Scientist: The target is a ferrous iron transporter FeoA-like domain-containing protein from Bacillota.

Its sequence: MVELSKLKAGEKGKIVSVFLPEETAFRLRILGFSQGREITLLKRSFFSRTFLVATEDGRVGLRRKTAEKILLSAENGSVSGAE

The starting antibody Fv, numbered sequentially along each chain: VH: QVQLQESGPGLVKPSETLSLTCTVSGGSISSSDDEWGWIRQPPGKGLEWIGSIFLNDFVDYNPSLKSRVTISVDTSKNQFSLKMNSMTAADTAVYYCAREEGVSAGGIYYFPHTEKFYWGQGTLVTVSS VL: QSALTQPPSVSGAPGQRVAISCTGSSAKPGARLYVHWYQQLPRTAPKLLIYGNTNRASGVPDRFSGSQSGTSASLVITGLQPEDEADYFCQSRDLRTGDTVFGTGTKVTVL

Predicted structure:
Amino acid sequence: MVELSKLKAGEKGKIVSVFLPEETAFRLRILGFSQGREITLLKRSFFSRTFLVATEDGRVGLRRKTAEKILLSAENGSVSGAE
Amino acid sequence: QVQLQESGPGLVKPSETLSLTCTVSGGSISSSDDEWGWIRQPPGKGLEWIGSIFLNDFVDYNPSLKSRVTISVDTSKNQFSLKMNSMTAADTAVYYCAREEGVSAGGIYYFPHTEKFYWGQGTLVTVSS
Amino acid sequence: QSALTQPPSVSGAPGQRVAISCTGSSAKPGARLYVHWYQQLPRTAPKLLIYGNTNRASGVPDRFSGSQSGTSASLVITGLQPEDEADYFCQSRDLRTGDTVFGTGTKVTVL
Repeated sequence: MVELSKLKAGEKGKIVSVFLPEETAFRLRILGFSQGREITLLKRSFFSRTFLVATEDGRVGLRRKTAEKILLSAENGSVSGAE
Repeated sequence: QVQLQESGPGLVKPSETLSLTCTVSGGSISSSDDEWGWIRQPPGKGLEWIGSIFLNDFVDYNPSLKSRVTISVDTSKNQFSLKMNSMTAADTAVYYCAREEGVSAGGIYYFPHTEKFYWGQGTLVTVSS
Repeated sequence: QSALTQPPSVSGAPGQRVAISCTGSSAKPGARLYVHWYQQLPRTAPKLLIYGNTNRASGVPDRFSGSQSGTSASLVITGLQPEDEADYFCQSRDLRTGDTVFGTGTKVTVL
């Protein structure tokens, strides 16, 4: 498993878990960060303070501290396998 | 309430650089979670997205134009700008600036699917010798 | 960049119904598609008509409606009025790249 903040631009992963306060976790689930959903890291800002992520439902910007709490799977996820 | 106004030259010579500015009133770019974009429309043709800047950190360009386009923000003047190099007759179009209102909370920034999308009036740029 | 395909023109007499299709060529099965519709009167900026597939923007008459299924979306105008003569564009966003994609545009003519 890997933190979203560790992806390179263009890499994908499937959501495994979100270790954030429930209010924030709920907002993320609405935005496409539900378990098993695929996301793509589009870009990192200068100094990697902000991460632009594509979900099935749109584009989402995340601060580093938020991105560090989102865990992804590339091989052993609940969906289509390694990416 | 939010208004966008394009300004810049109406005529550009082939191979030269287009420079346009969008002035924002009734709102602020500097603390905005919004996406600020440029869109063009050749006469009698469809709309083409040129690029956008958002979160004051990210710029995203149409891949077909990326090599010759730069978008920037001047927060002190509440403006954002477009530069497009190597202009040709095919670049003759009405150029629009645009804003999509974003939302931020808890270190998350996103664009809800709402009606809060704003266009400038457009400015015609003709590329001619 | 991919475009969304629209018919070049449609026409109808006052009071009739016209429909405009907007079709994506690269949408994946099961992917959620959000389509916005714009009306553009001559020499004016586009005006948002329908957002998020089905929602009318403020001030838009009930005779305008939108729908979406699979890789296709539709704008329907019932009770066609002379002032509805305009160009209509759909717009979507590629969720993987973030690219904004516009439709090819449809001229509506009122006969």

Colleague: All structures and binding effects here are computed predictions, not measurements.

Scientist: What does VH G106D + VL R96L do?

Colleague: It is predicted to improve binding, and both edits are kept. In CDR-H3, the glycine only grazes target T24 and T66, whereas aspartate packs against and hydrogen-bonds to T24, and its backbone bonds to T66. In CDR-L3, leucine replaces a loosely engaged arginine and rests on target G58. A carboxylate suits threonine's hydroxyl, but either edit could supply the gain.

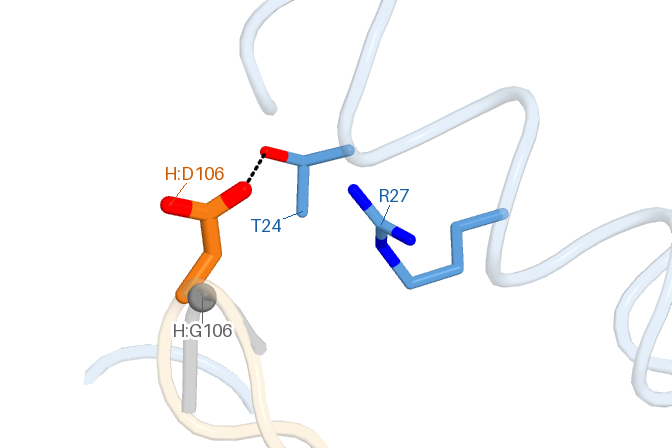
VH G106D beside target T24 and R27, with the old side chain gray, the new one orange and target residues blue. These views use one predicted model apiece and draw its polar contacts as dashes; the text counts only contacts that most of the models share.

Scientist: And VL A57P + L95F + D99E?

Colleague: The modelled interaction gets weaker, so these are dropped. VL 95 gives up a backbone hydrogen bond with target R59, and the phenylalanine merely brushes G58 and R59. VL 57 and 99 have no lasting target contact before or after. The lost bond may matter, though indirect effects are possible too.

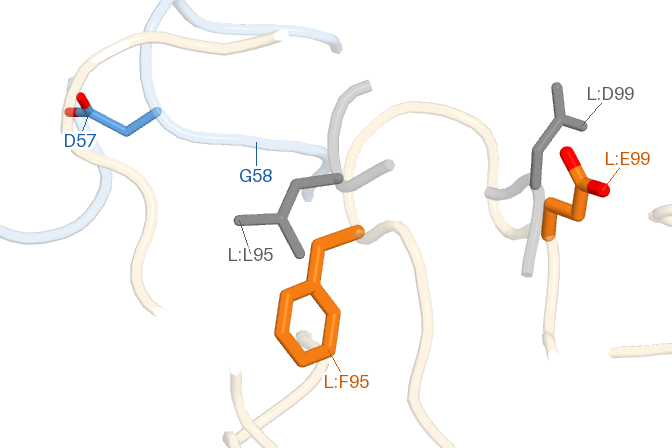
VL L95F + D99E with target D57 and G58.

Scientist: What about VH A105E + D106H + I108D?

Colleague: Predicted binding falls sharply, with no reliable bound structure to inspect. Beforehand, VH A105 touches target R27, VH D106 bonds to T24 and T66, and VH I108 lies against R27, L28 and L62. Burying a charge beside two leucines is probably costly, although the other edits may contribute.

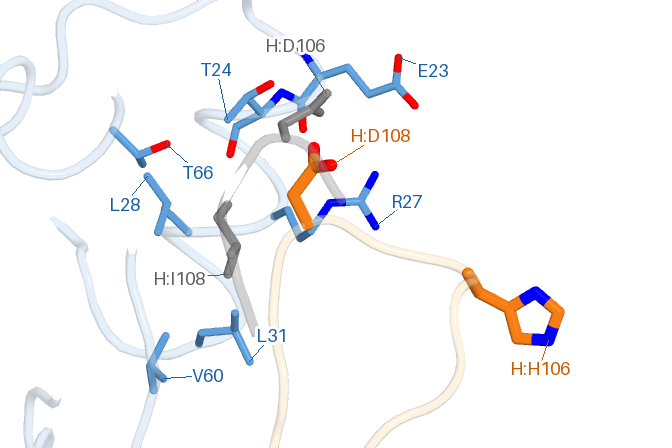
VH I108D + D106H laid onto the earlier pose, near target T24, R27, L28 and T66.

Scientist: How does VH Y109I + VH F111L + VL T100Q fare?

Colleague: The modelled interaction gets stronger, making this the best design so far. VH I109 loses the tyrosine's hydrogen bond to target R63 but retains the backbone bond with G61 and packing against both. VH L111 reaches target R59 and V60, where phenylalanine had no stable contact, so the smaller side chain may fit better. VL 100 stays out of contact. The individual contributions can't be separated.

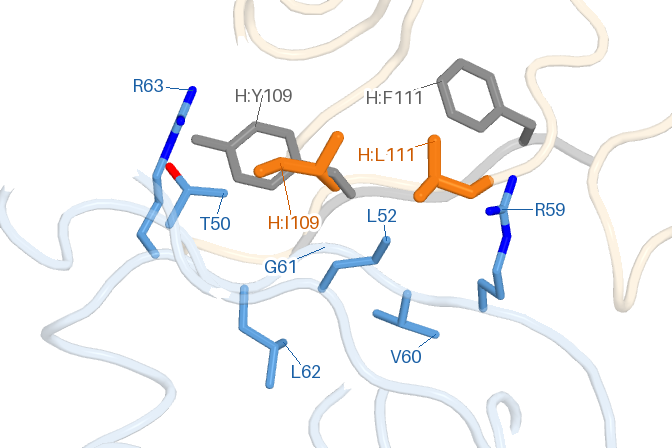
VH Y109I + F111L along target R59, V60, G61 and R63.

Scientist: What happens with VH L55I + D57S + F58H?

Colleague: It is predicted to impair binding severely. In CDR-H2, VH F58 covers target K43, R44, S45 and L52. Histidine keeps only K43 and L52, while adding a hydrogen bond to R59. VH 57 shifts from target S45 to K43, and VH I55 settles against K43, R44 and T50. These new contacts apparently don't compensate, perhaps because this surface prefers the larger nonpolar ring.

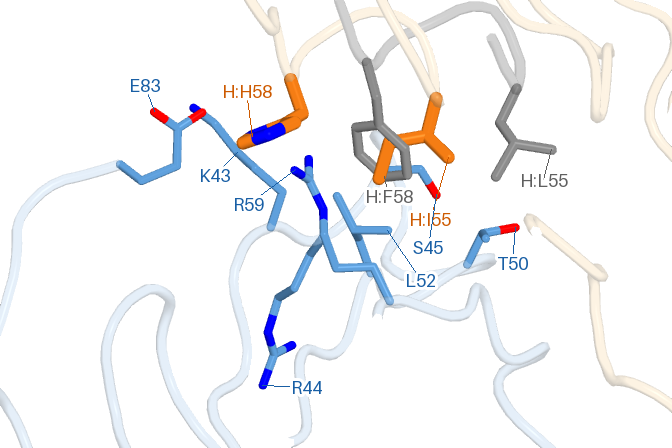
VH F58H + L55I near target K43, R44, S45, T50 and L52.

Scientist: And VH I109P + VL L96N + VL G98A?

Colleague: The modelled interaction becomes much weaker, and the binder can't be placed confidently. VH I109 pairs its backbone with target G61, on a strand. Proline lacks an amide hydrogen and restricts the backbone, so it could disrupt that pairing. The VL edits also alter residues beside target G58 and R59.

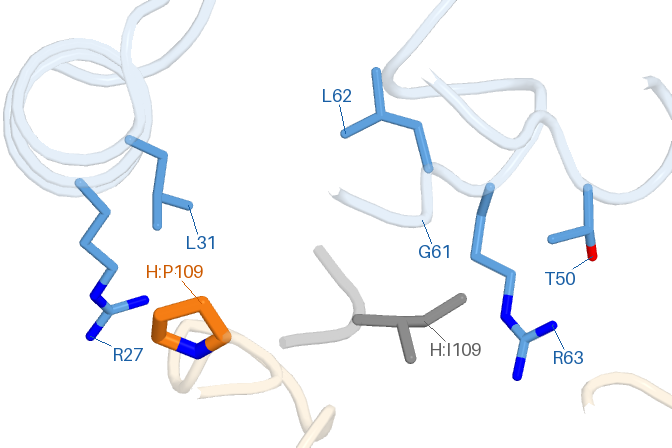
VH I109P overlaid on the earlier pose, with target G61, L62 and R63.

Scientist: What comes of VH L55W + F58L + D60W?

Colleague: A large loss in predicted binding. VH W60 touches target K43 but forfeits the aspartate's salt bridge to R59. VH L58 no longer reaches target R44 or L52, while VH W55 leans on T50. Losing both charge pairing and aromatic coverage is a plausible cause.

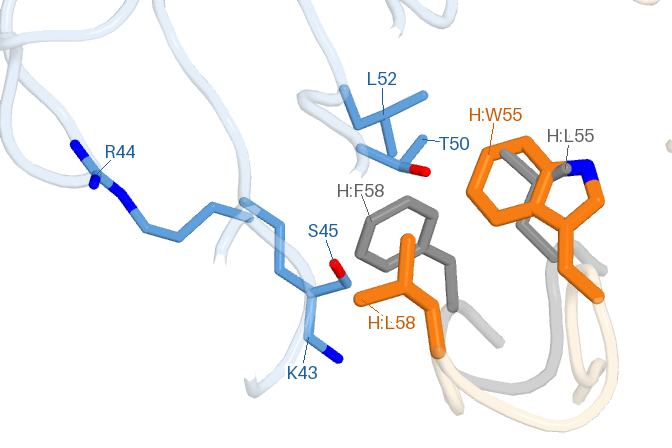
VH F58L + L55W beside target K43, S45, T50 and L52.

Scientist: How about VH D57E + VH A105F + VL L95F?

Colleague: This variant is predicted to improve binding and becomes the best design so far. The longer VH E57 stays against target S45 and hydrogen-bonds to the F46 backbone. VH F105 spreads over E23, T24 and R27 on a target helix that alanine hardly reached. VL F95 packs against target D57 and G58, with a backbone bond to R59. The gain comes despite VH D106 losing a salt bridge to target R27. VL L95F also appeared in a variant that fared worse, so accompanying edits matter.

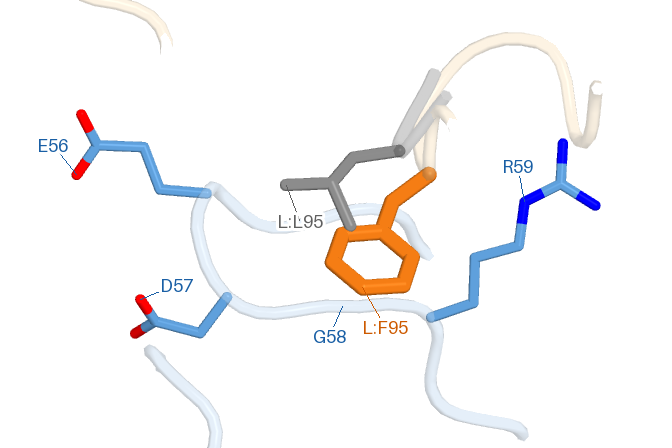
VL L95F near target D57, G58 and R59, with the old binder laid onto the new pose.

Scientist: What does VH D106E + VL Y34I + VL L96G give?

Colleague: Predicted binding is essentially unchanged, and the edits aren't kept. VH E106 loses the hydrogen bond to target T24 but preserves packing there and the backbone bond to T66. VL G96 loses a backbone bond to target R59, and VL 34 remains uninvolved. Both lost bonds seem dispensable here.

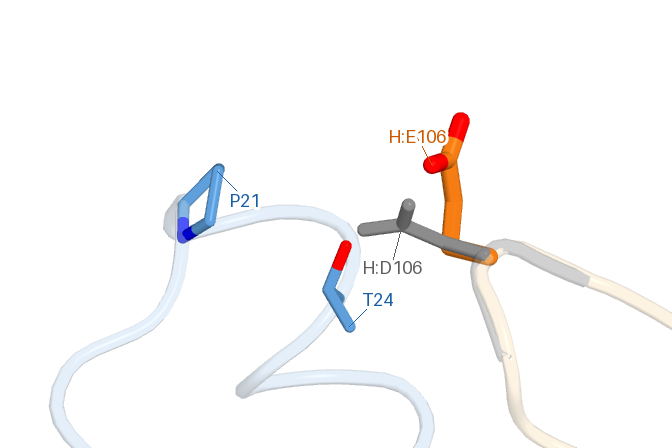
VH D106E with target P21 and T24.

Scientist: And VH F54W + VL F95Q?

Colleague: The modelled interaction holds about level, so the best design so far stands. Tryptophan keeps the contact with target L52 and adds V60. Glutamine keeps target G58 but lets go of D57 and the backbone bond to R59. Both edits may be tolerated, or their effects may cancel.

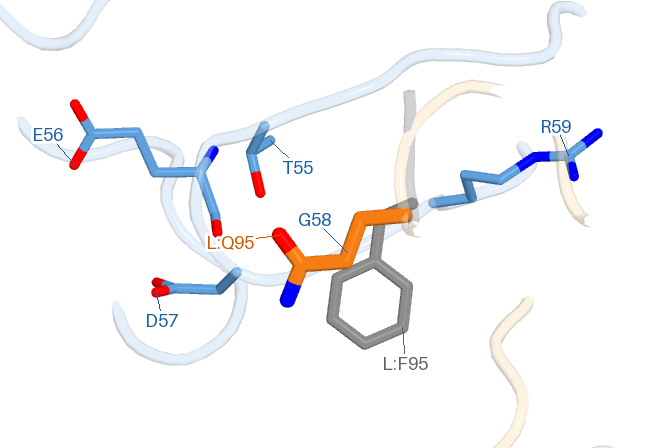
VL F95Q beside target D57, G58 and R59.

Scientist: What about VH V59P + V103G + H113P?

Colleague: It is predicted to impair binding greatly, leaving no trustworthy pose. Beforehand, VH V59 makes a backbone bond to target K43, VH V103 skims R27, and VH H113 has no persistent contact. Proline and glycine can change loop shape, but the contacts don't identify a cause.

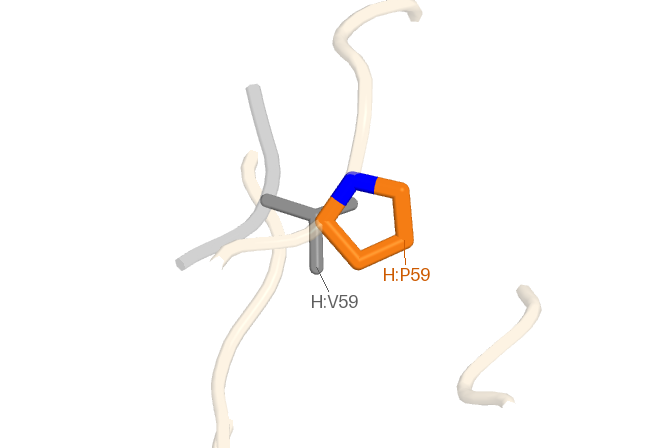
VH V59P laid onto the earlier pose, with no target residue close enough to draw.

Scientist: And VH V59P + H113P + F117D?

Colleague: The modelled interaction again gets far weaker. VH P59 loses the bond to target K43, while VH 113 and 117 have no steady contact either way. Elsewhere, VH I108 and Y110 stop packing against target R27, suggesting an indirect disturbance of CDR-H3.

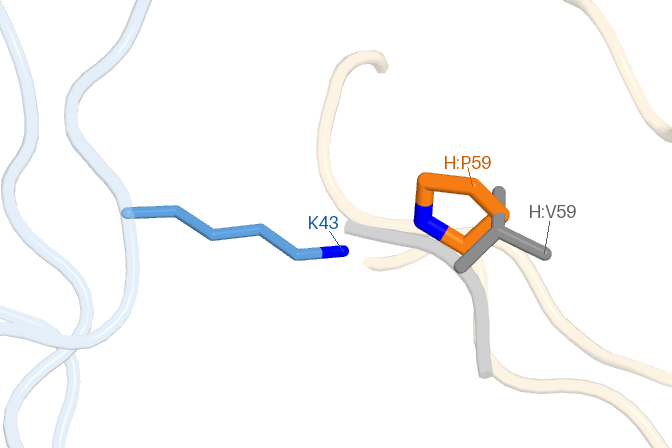
VH V59P with target K43.

Scientist: What about VH V59P + VH H113P + VL L33I?

Colleague: Predicted binding stays about the same as in the best design so far, and nothing carries forward. The bond to target K43 is lost again, and VH 113 and VL 33 remain off the target, but the packing on target R27 survives. Unless VL L33I compensates, the prolines look tolerable, which points to VH V103G and VH F117D in the preceding variants.

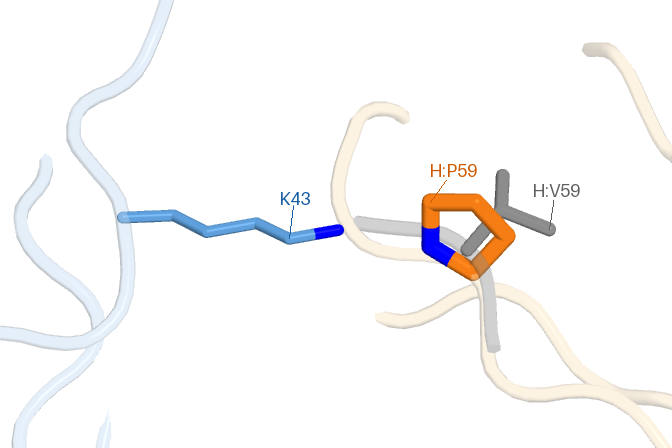
VH V59P next to target K43.

Scientist: How does VH E35D + V103G + T114N do?

Colleague: The modelled interaction weakens markedly. Of these positions, only VH V103 had even a faint contact, with target R27, and glycine loses it. VH I108 and Y110 also lose their packing there. Valine may help hold CDR-H3 in shape, although no variant tests it alone.

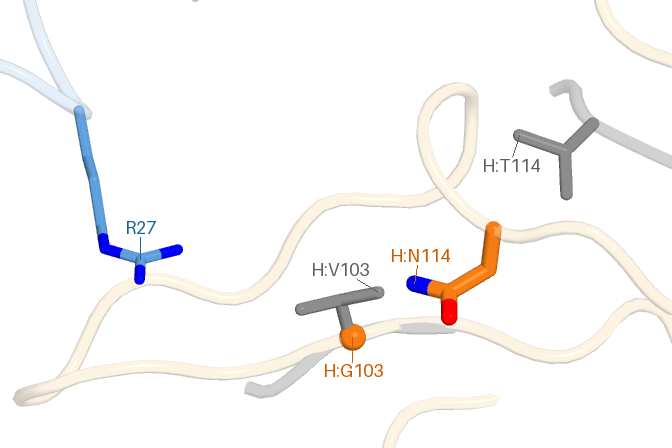
VH V103G + T114N with target R27.

Scientist: And VH V59I + Y110F?

Colleague: That is predicted to impair binding heavily. VH I59 retains the backbone bond to target K43. VH F110 still lies against target R27, L31 and V60, but the tyrosine's hydrogen bond to R27 is gone. VH I108 also leaves R27, and VH D106 loses its bond to target T66. The hydroxyl may help position the loop, though VH V59I can't be cleared.

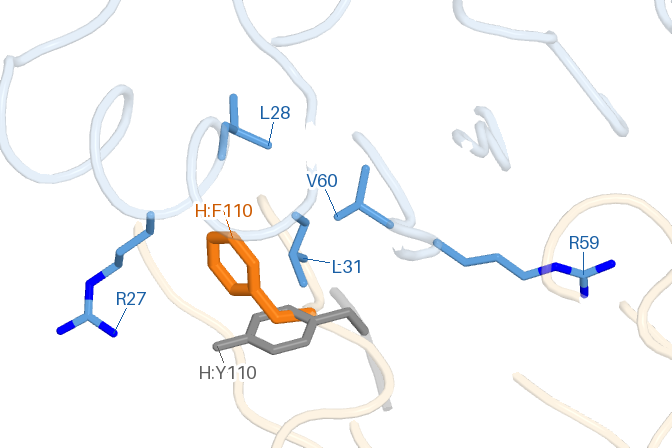
VH Y110F among target R27, L31 and V60.

Scientist: What follows from VH F58Y + F105T + D106Q?

Colleague: A much weaker modelled interaction. VH Y58 gains hydrogen bonds to the target backbone at S45 and T50 but leaves L52. The small VH T105 gives up the ring's coverage of the helix, and VH Q106 keeps target T24 but loses the bond to T66. Lost packing may outweigh the added hydrogen bonds.

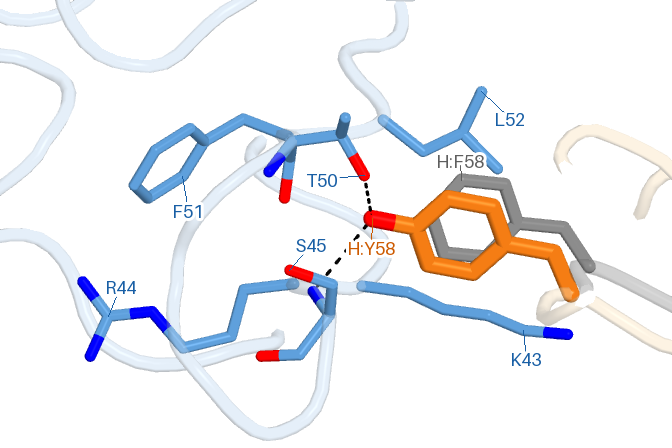
VH F58Y near target K43, S45, T50 and L52.

Scientist: How about VH G107D + VH Y110P + VL Y34R?

Colleague: Predicted binding drops steeply. VH D107 preserves the backbone pairing with target R63 and adds packing there, while VL 34 stays clear. VH P110 keeps only target L31, losing R27 and V60. Removing the tyrosine is the likeliest explanation, though it isn't isolated.

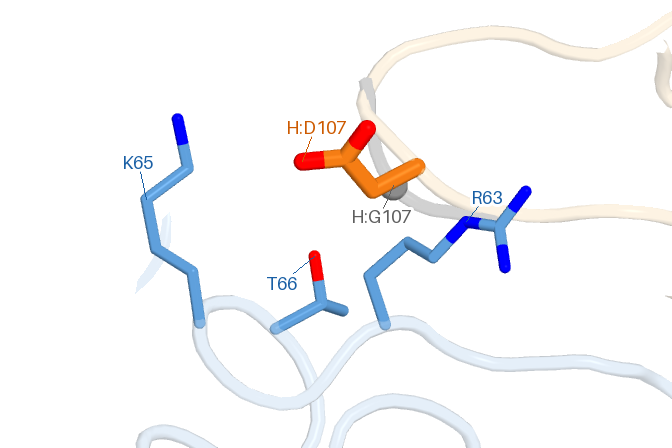
VH G107D beside target R63, K65 and T66.

Scientist: And VH V103A + VH F105L + VL G98R?

Colleague: The modelled interaction gets far weaker. VH L105 holds target R27 but not E23 or T24, VH A103 falls out of contact, and VL R98 only skims target L52 and R59. VH I108 and Y110 lose their hold on R27, so the smaller VH side chains may support the loop poorly.

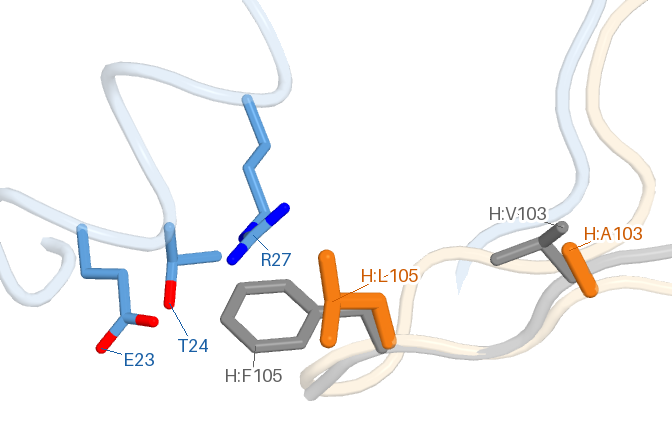
VH F105L + V103A with target E23, T24 and R27.

Scientist: Which design is best overall?

Colleague: The one carrying VH D57E + A105F + G106D + Y109I + F111L and VL L95F + R96L + T100Q. It is predicted to bind far better than the start, with a confidently modelled interface.

Its sequence: VH: QVQLQESGPGLVKPSETLSLTCTVSGGSISSSDDEWGWIRQPPGKGLEWIGSIFLNEFVDYNPSLKSRVTISVDTSKNQFSLKMNSMTAADTAVYYCAREEGVSFDGIIYLPHTEKFYWGQGTLVTVSS VL: QSALTQPPSVSGAPGQRVAISCTGSSAKPGARLYVHWYQQLPRTAPKLLIYGNTNRASGVPDRFSGSQSGTSASLVITGLQPEDEADYFCQSRDFLTGDQVFGTGTKVTVL

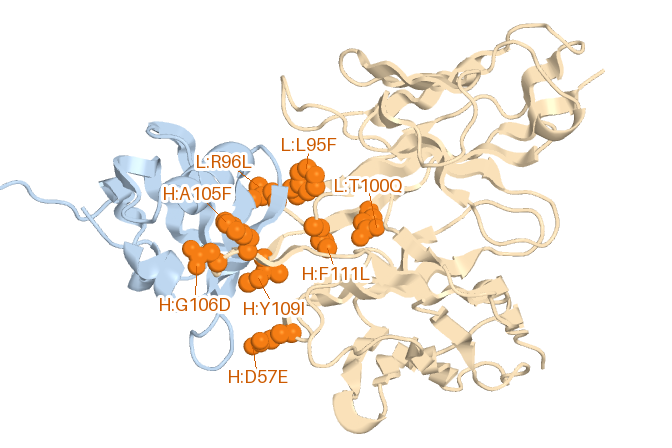
The whole final complex, with the target pale blue, the binder pale orange and side chains differing from the start as orange spheres.

Scientist: So what does this target want from a binder?

Colleague: With the caveat that edits come in groups, the predictions favor a CDR-H3 that grips both the target helix around R27 and the strand at G61 to R63. That means an aromatic ring at VH 105, an acidic residue at VH 106, hydrophobic VH I108 against target L28 and L62, and VH Y110 hydrogen-bonding to R27. VH G107 and I109 pair with the strand through their backbones.

They also favor VH F58 across target K43 to S45 and L52, VH E57 reaching the F46 backbone, and acidic VH D60 opposite R59. VL 95 and 96 appear more forgiving.

They argue against charge at VH 108 or 117, proline at VH 109 or 110, replacing VH F58, and shrinking VH 103 or 105. The most consistent warning is VH Y110 losing its packing or hydrogen bond with target R27, which accompanies a large fall in predicted binding each time.